The target is a DUF4111 domain-containing protein from Clostridium sp. AM29-11AC, and the sequence used may be one domain of it. Its site is a largely hydrophobic helical surface near the N-terminus, bordered by loops and a few acidic residues.

Target sequence: MYPLYTVASNYSDTLDCVEEIVNNPVYCILNLCRFYALIRDDLTLSKYDGGKWALENMDSNYNDVIKNAMEDYLSDTNNSYDNTRLKEFAGEAISLINDCVNTNKIRK

The binder is a 116-residue nanobody (VHH), numbered sequentially along the chain rather than by an antibody scheme.

Starting sequence: QVQLQESGGGLVQAGGSLRLSCAASGNTDSILVMGWYRQAPGKEREFVAGILGRRTFYADSVKGRFTISRDNAKNTVYLQMNSLKPEDTAVYYCAAHDLKTKELYWGQGTQVTVSS

Computed backbone of the complex, before any changes:
């Protein structure tokens, strides 16, 4: 079940991620992944499982960024992230989310 | 600064259909998320259906029976309710969320009564 305000708030947060991802990469990366899983495939996933899904469903060029966020989420590790790649990932993820929002597509 | 006006409620026999409408007026430029909630007597208000742009969402209890849709030219959302059950009896509220201001707007509600 998707309360209307929660969907709206999550979408608004994903739109902010281009600017926020450099300051909070783990949360932004994993929230982008799990919101994309929700909007594309109607899947309600944890942050970690959103990352796992994204490794199989998003451009593999970003697998290192996603894997680092998943590792940091589960443990006390503090991986280093490249700000340019973070912003590229956020832009790509937001573009994919917006394609779904504007086309009413659900991919299986 | 956004007003929501519901219509289309009424009395219908079980198995019947109704179509609710919700027209948004005012400063609607950032109203991308709209939807429907309902409140039955003695119960909490519950989510029914929502639309984000063109992407739709449904409560499990109404999937397959209800369809939400949107006419962007009229700033209007619709709820087509088929195969109605007495359990669907409630006041139905339109809701809208402004993406820029983060404000949540509600309509006044429209009564739907499903008789057995």
């Amino acid at each position: 079940m998707y309360p209307l305000y929660t969907v709206a708030s999550n979408y608004s947060d994903t739109l902010d991620c281009v600017e926020e991802i450099v300051n909070n990469p783990v949360y932004c990366i994993l929230n982008l992944c799990r919101f994309y899983a929700l909007i594309r495939d109607d899947l309600t996933l944890s942050k970690y499982d959103g990352g796992k899904w994204a490794l199989e469903n998003m451009d593999s060029n970003y697998n290192d960024v996603i894997k680092n966020a998943m590792e940091d989420y589960l443990s006390d590790t503090n991986n280093s992230y490249d700000n340019t790649r973070l912003k590229e990932f956020a832009g790509e993820a937001i573009s994919l989310i917006n394609d779904c929002v504007n086309t009413n597509k659900i991919r299986k | 600064q956004v007003q929501l006006q519901e219509s289309g409620g009424g009395l219908v026999q079980a198995g019947g259909s109704l179509r609710l409408s919700c027209a948004a007026s005012g400063n609607t430029d950032s109203i991308l998320v709209m939807g429907w909630y309902r409140q039955a007597p003695g119960k909490e208000r519950e989510f029914v259906a929502g639309i984000l742009g063109r992407r739709t969402f449904y409560a499990d209890s109404v999937k397959g029976r209800f369809t939400i849709s949107r006419d962007n030219a009229k700033n209007t959302v619709y709820l087509q309710m088929n195969s109605l059950k007495p359990e669907d009896t409630a006041v139905y509220y339109c809701a809208a969320h402004d993406l820029k201001t983060k404000e949540l707007y509600w309509g006044q509600g429209t009564q739907v009564t499903v008789s057995s």

All structures and outcomes here are a structural model's predictions, plausible but untested by experiment.

In the starting design, binder V33, Y37, F47 and H97 meet the target's N-terminal stretch through A8, while binder L32, L52 and L99 lie against target Y11. In CDR2, binder R54, R55 and F57 reach target L38, I39, D42 and V101, and F57 also touches target Y2 and V7. Every substitution is in the binder and is made on the best design so far.

The first candidate, H97L in CDR3, ranks lower than the starting design. The histidine rests against target A8, whereas the leucine variant cannot be placed reliably on the target. Greater hydrophobicity alone therefore seems insufficient here.

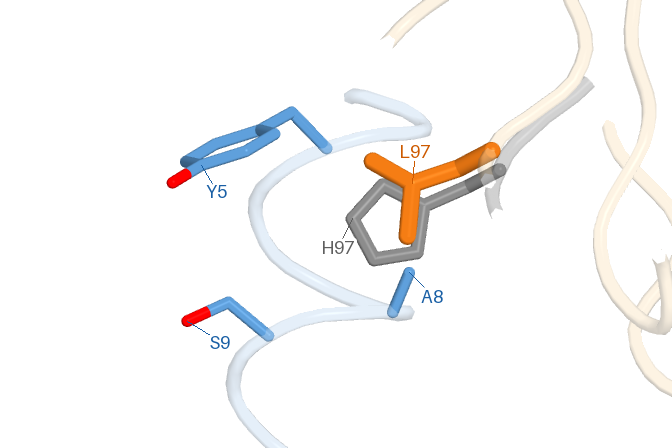
Binder H97L near target Y5, A8 and S9, with the old side chain in gray, the new one in orange and target residues in blue. Each close-up shows one of several predicted models, with close polar atoms joined by dashes; only those that persist from model to model count as bonds in the text.

With A59L in CDR2, the modelled interface deteriorates. The alanine only grazes target M1, and the larger leucine finds no stable partner. These marginal contacts do not explain the decline.

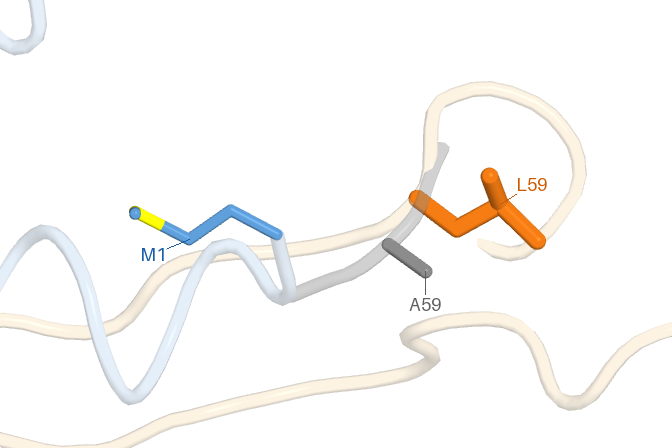
Binder A59L beside target M1.

M34I with T56N is predicted to bind far worse. Binder M34, in CDR1, is at the edge of contact with target L4, and T56, in CDR2, hydrogen-bonds through its backbone to target N104. The variant has no dependable binding geometry, and the damage cannot be assigned to either substitution.

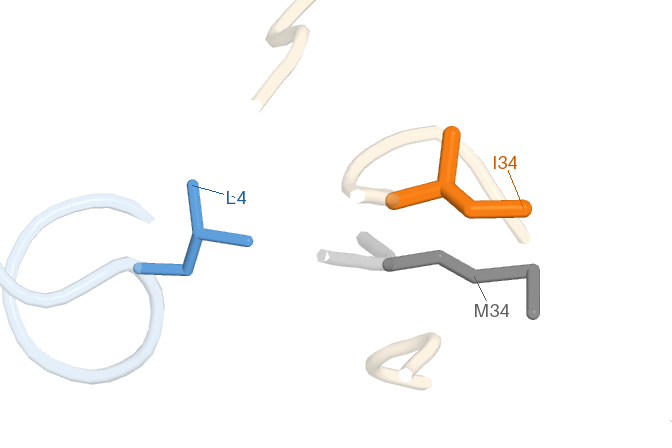
Binder M34I beside target L4.

Combining R54I and F57G in CDR2 ranks far lower. Binder R54 has a backbone-to-backbone hydrogen bond with target V101 and touches N102, while F57 covers target Y2, V7 and I39. The model cannot settle on a placement for the variant. Removing a ring from a hydrophobic patch is a plausible cause, although isoleucine may also contribute.

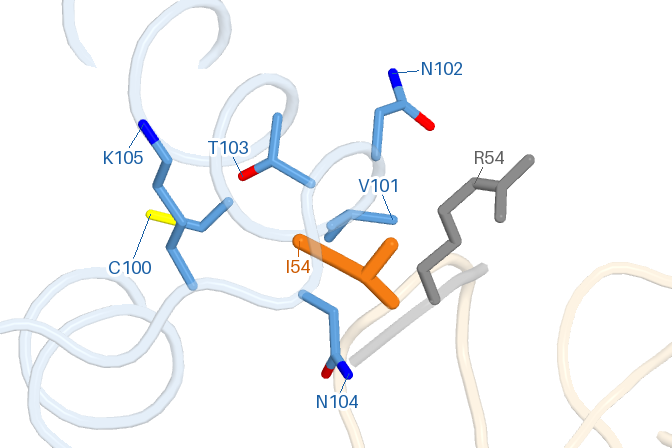
Binder R54I near target V101, N102 and N104, with the variant laid onto the earlier design's pose.

R54Q with H97F is predicted to bind better and becomes the best design so far. Glutamine keeps the backbone bond to target V101, which needs no arginine side chain, though the contact with N102 drops away. Phenylalanine retains target A8 and extends to Y5. This wider coverage of the helix may help, but the two substitutions are not tested separately.

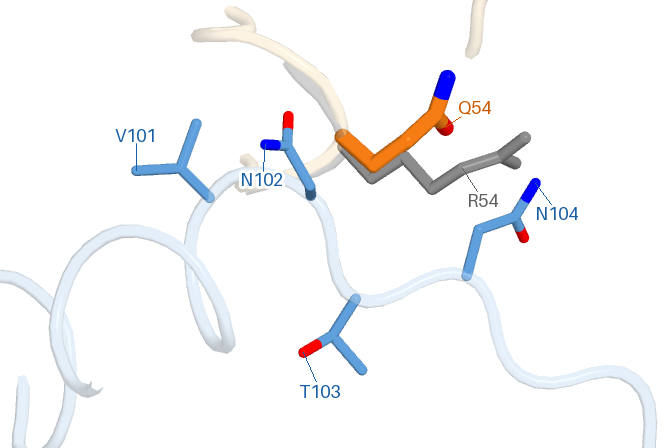
Binder R54Q near target V101, N102, T103 and N104.

The candidate carrying L32R in CDR1 and R55M in CDR2 is far less likely to bind, by the model. Position 32 still lies against target Y11, and binder F57 gains target L4. Methionine at 55 touches target L38 and I39 but loses the arginine's hydrogen bonds to their backbone and its salt bridge with D42. That loss probably matters, although the new charge at 32 could share responsibility.

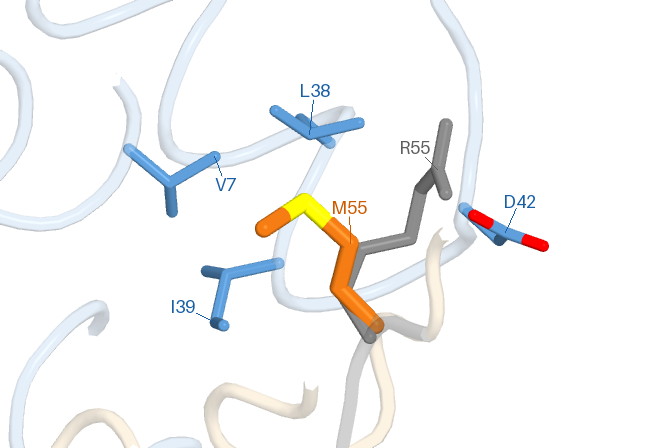
Binder R55M near target L38, I39 and D42, with the old binder laid onto the new pose.

F57W ranks lower. Phenylalanine here contacts target V7, and tryptophan adds packing on Y2 and L4 and a hydrogen bond to the Y2 backbone. Binder A59 and L104 also gain target M1 and Y5, respectively. However, binder R55 loses its bond to the target L38 backbone, suggesting that the larger ring gains its reach at a neighbor's expense.

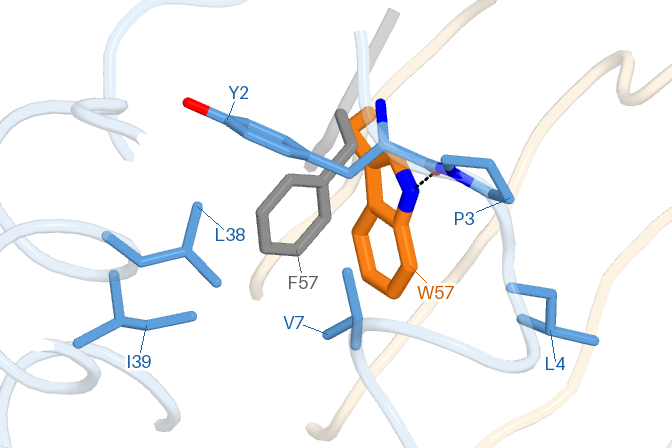
Binder F57W near target Y2, L4, V7, L38 and I39.

The modelled interface improves with V33M in CDR1 and Y58L in CDR2, and both are carried forward. Methionine keeps the valine's contacts with target L4 and A8 and also reaches V7, as suits a long, flexible, nonpolar chain. Position 58 has no lasting target contact before or after. Elsewhere, binder T56 bonds to target N104 and F97 gains S9, while binder L99 leaves Y11. The contacts point to methionine, but an indirect benefit from Y58L remains possible.

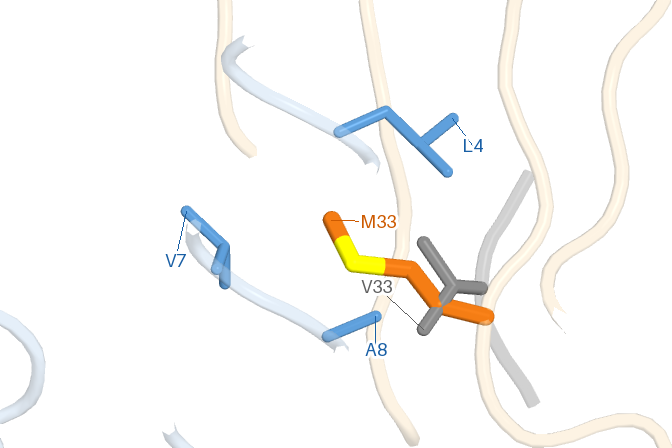
Binder V33M against target L4, V7 and A8.

M33L together with Q54G is predicted to bind far worse. Leucine touches the same target L4, V7 and A8, and glycine keeps the backbone bond to V101 but gives up the contact glutamine makes with N102 in the best design so far. The T56 bond to target N104 and the F97 contact with S9 disappear, while binder L99 returns to Y11. These changes seem modest for so large a decline, and glycine may additionally loosen CDR2.

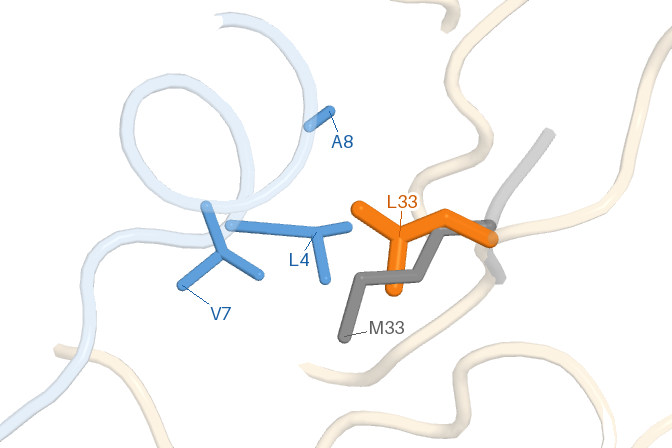
Binder M33L, from the candidate with Q54G, against target L4, V7 and A8.

M33L alone ranks lower than the best design so far. Leucine keeps target L4 and A8 but this time misses V7. Binder F97 loses target S9, and L99 shifts from target S12 to Y11. Methionine's unbranched chain appears to fit better, and the smaller penalty here suggests that Q54G adds to the previous decline.

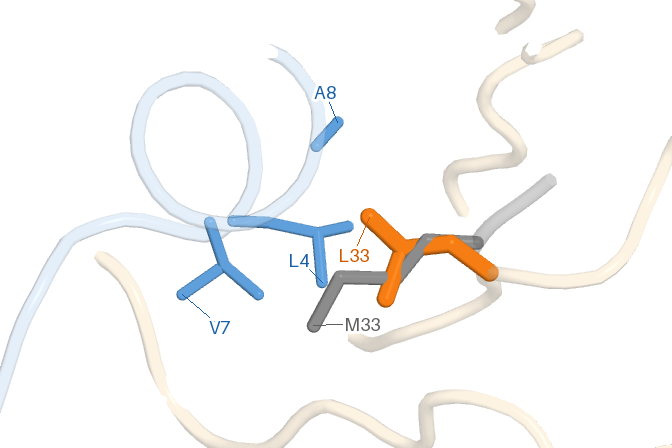
Binder M33L as a single substitution, near target L4, V7 and A8.

L32Y with F97H is less likely to bind, by the model. Tyrosine stays on target Y11 and trades A8 for packing on V101 and a hydrogen bond to N102. Histidine retains target Y5 and A8 but not S9, and binder T56 loses its bond to target N104. The new polar contact may not offset poorer coverage around A8, though neither substitution is isolated.

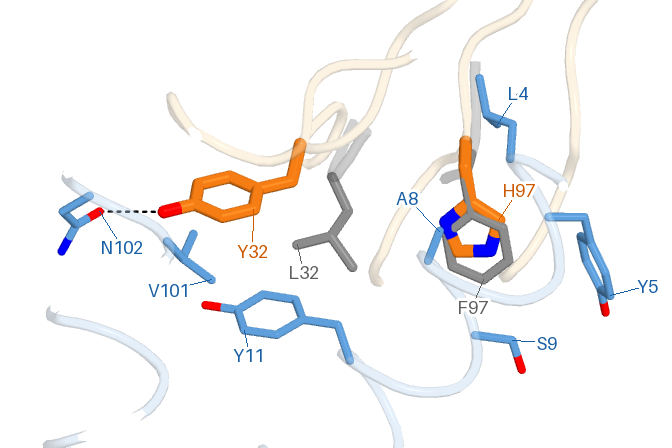
Binder F97H and L32Y near target Y5, A8, S9, Y11, V101 and N102.

Under L52F in CDR2, the modelled interface deteriorates sharply. Leucine lies against target Y11 and V101, and phenylalanine adds V7 and I39, while binder L99 regains Y11. Around it, binder T56 loses its bond to target N104, F57 leaves L38, and framework K63 loses a salt bridge with D42. The ring is probably too bulky to fit without shifting the surrounding interface.

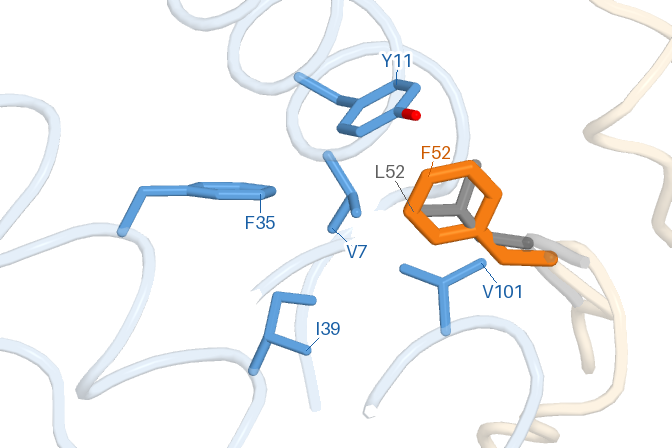
Binder L52F among target V7, Y11, F35, I39 and V101.

Pairing L52F with G53N also ranks far lower. Phenylalanine now reaches only the leucine's partners, target Y11 and V101. Where glycine merely brushes V101, asparagine packs against it and hydrogen-bonds to target N102. Meanwhile, binder L32, F57 and F97 lose target Y11, L38 and S9, respectively. The added bond does not appear to compensate for the bulk at 52.

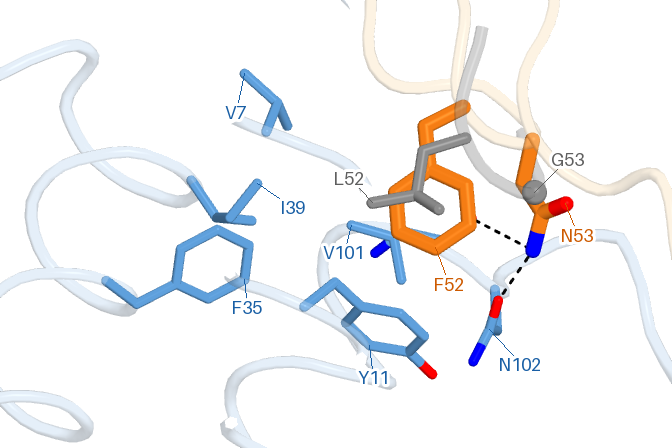
Binder L52F and G53N near target Y11, I39, V101 and N102.

L32N with F57L is predicted to bind far worse. Asparagine hardly reaches target Y11 and abandons A8, while leucine at 57 keeps target V7 but not L38 or I39. Binder Q54 loses target N102, and R55 loses its bond to the L38 backbone. A new salt bridge from binder K102 to target D13 is apparently a poor exchange for hydrophobic packing at both positions.

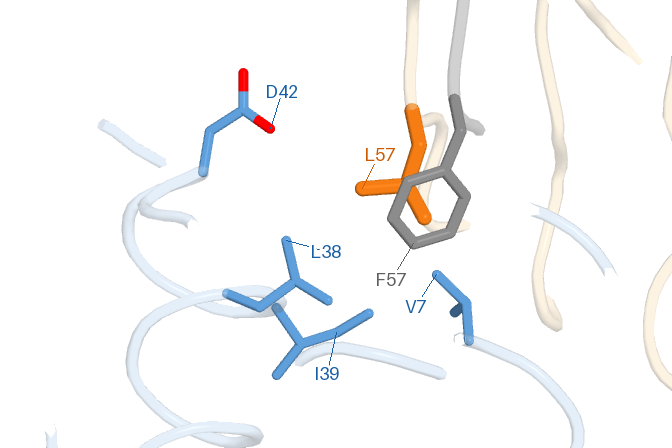
Binder F57L near target V7, L38, I39 and D42.

F97V ranks higher and becomes the best design so far. Valine keeps target Y5 and A8 and exchanges S9 for L4. Binder L99 moves from target S12 onto A8 and Y11, although the T56 bond to target N104 is lost. A compact side chain may let CDR3 settle closer to the helix. Since leucine fares poorly here in the starting design, the benefit probably depends on shape or on neighboring substitutions.

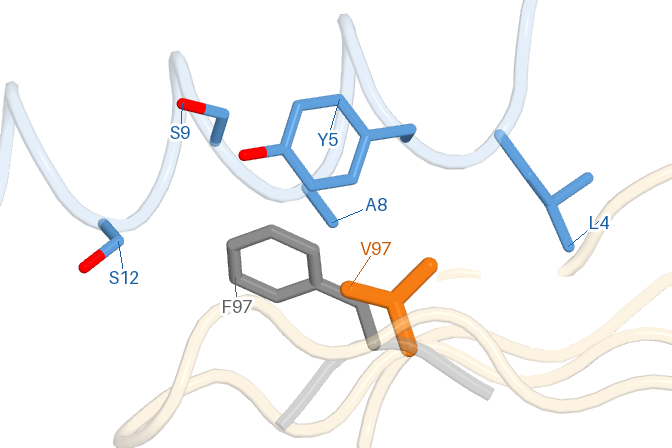
Binder F97V near target L4, Y5, A8, S9 and S12.

L99D in CDR3 leaves the ranking essentially unchanged and is not retained. Leucine's packing on target A8 and Y11 gives way to a hydrogen bond from aspartate to target S12. Binder L32 picks up A8, and binder K102 forms a backbone hydrogen bond to target Y5. The gains and losses seem to balance.

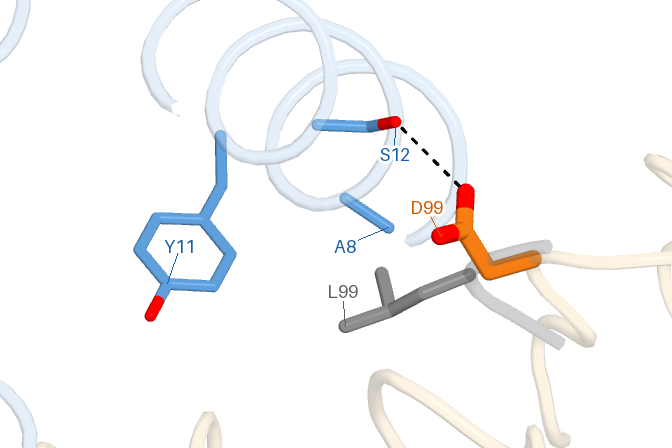
Binder L99D near target A8, Y11 and S12.

The best design overall is the F97V candidate, which carries V33M, R54Q, Y58L and H97V relative to the start. It ranks far higher than the starting design, and its interface is predicted with confidence.

Final sequence: QVQLQESGGGLVQAGGSLRLSCAASGNTDSILMMGWYRQAPGKEREFVAGILGQRTFLADSVKGRFTISRDNAKNTVYLQMNSLKPEDTAVYYCAAVDLKTKELYWGQGTQVTVSS

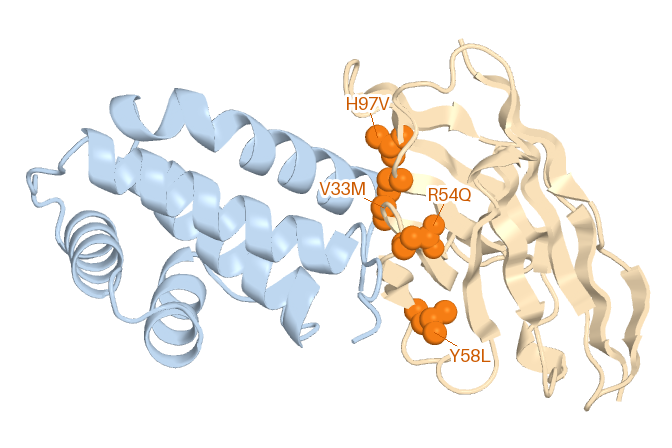
The whole final complex, with the target in pale blue, the binder in pale orange and side chains differing from the start as orange spheres.

Against this target, the predictions favor closely fitted nonpolar side chains along L4, Y5, V7, A8 and Y11. In the binder, these are methionine at 33, valine at 97, leucine at 32 and leucine at 52, which also meets target V101. Phenylalanine at 57 spans target Y2, V7, L38 and I39. Framework Y37 and F47, never varied, cover target L4, and Y37 also bonds to its backbone. The polar anchors are binder R55, which bonds to the target L38 and I39 backbone and pairs with D42 alongside binder K63, and the backbone link from binder Q54 to target V101. Position 99 accepts either leucine or aspartate.

The predictions disfavor phenylalanine at 52, tryptophan at 57, and leucine at 33, 59 or, in the starting design, 97. With less certainty, because these come from paired substitutions, they also argue against shrinking F57, replacing R55, placing glycine at 54 and making position 32 polar. Extra contacts at one position are a poor guide to predicted binding when neighboring residues lose theirs.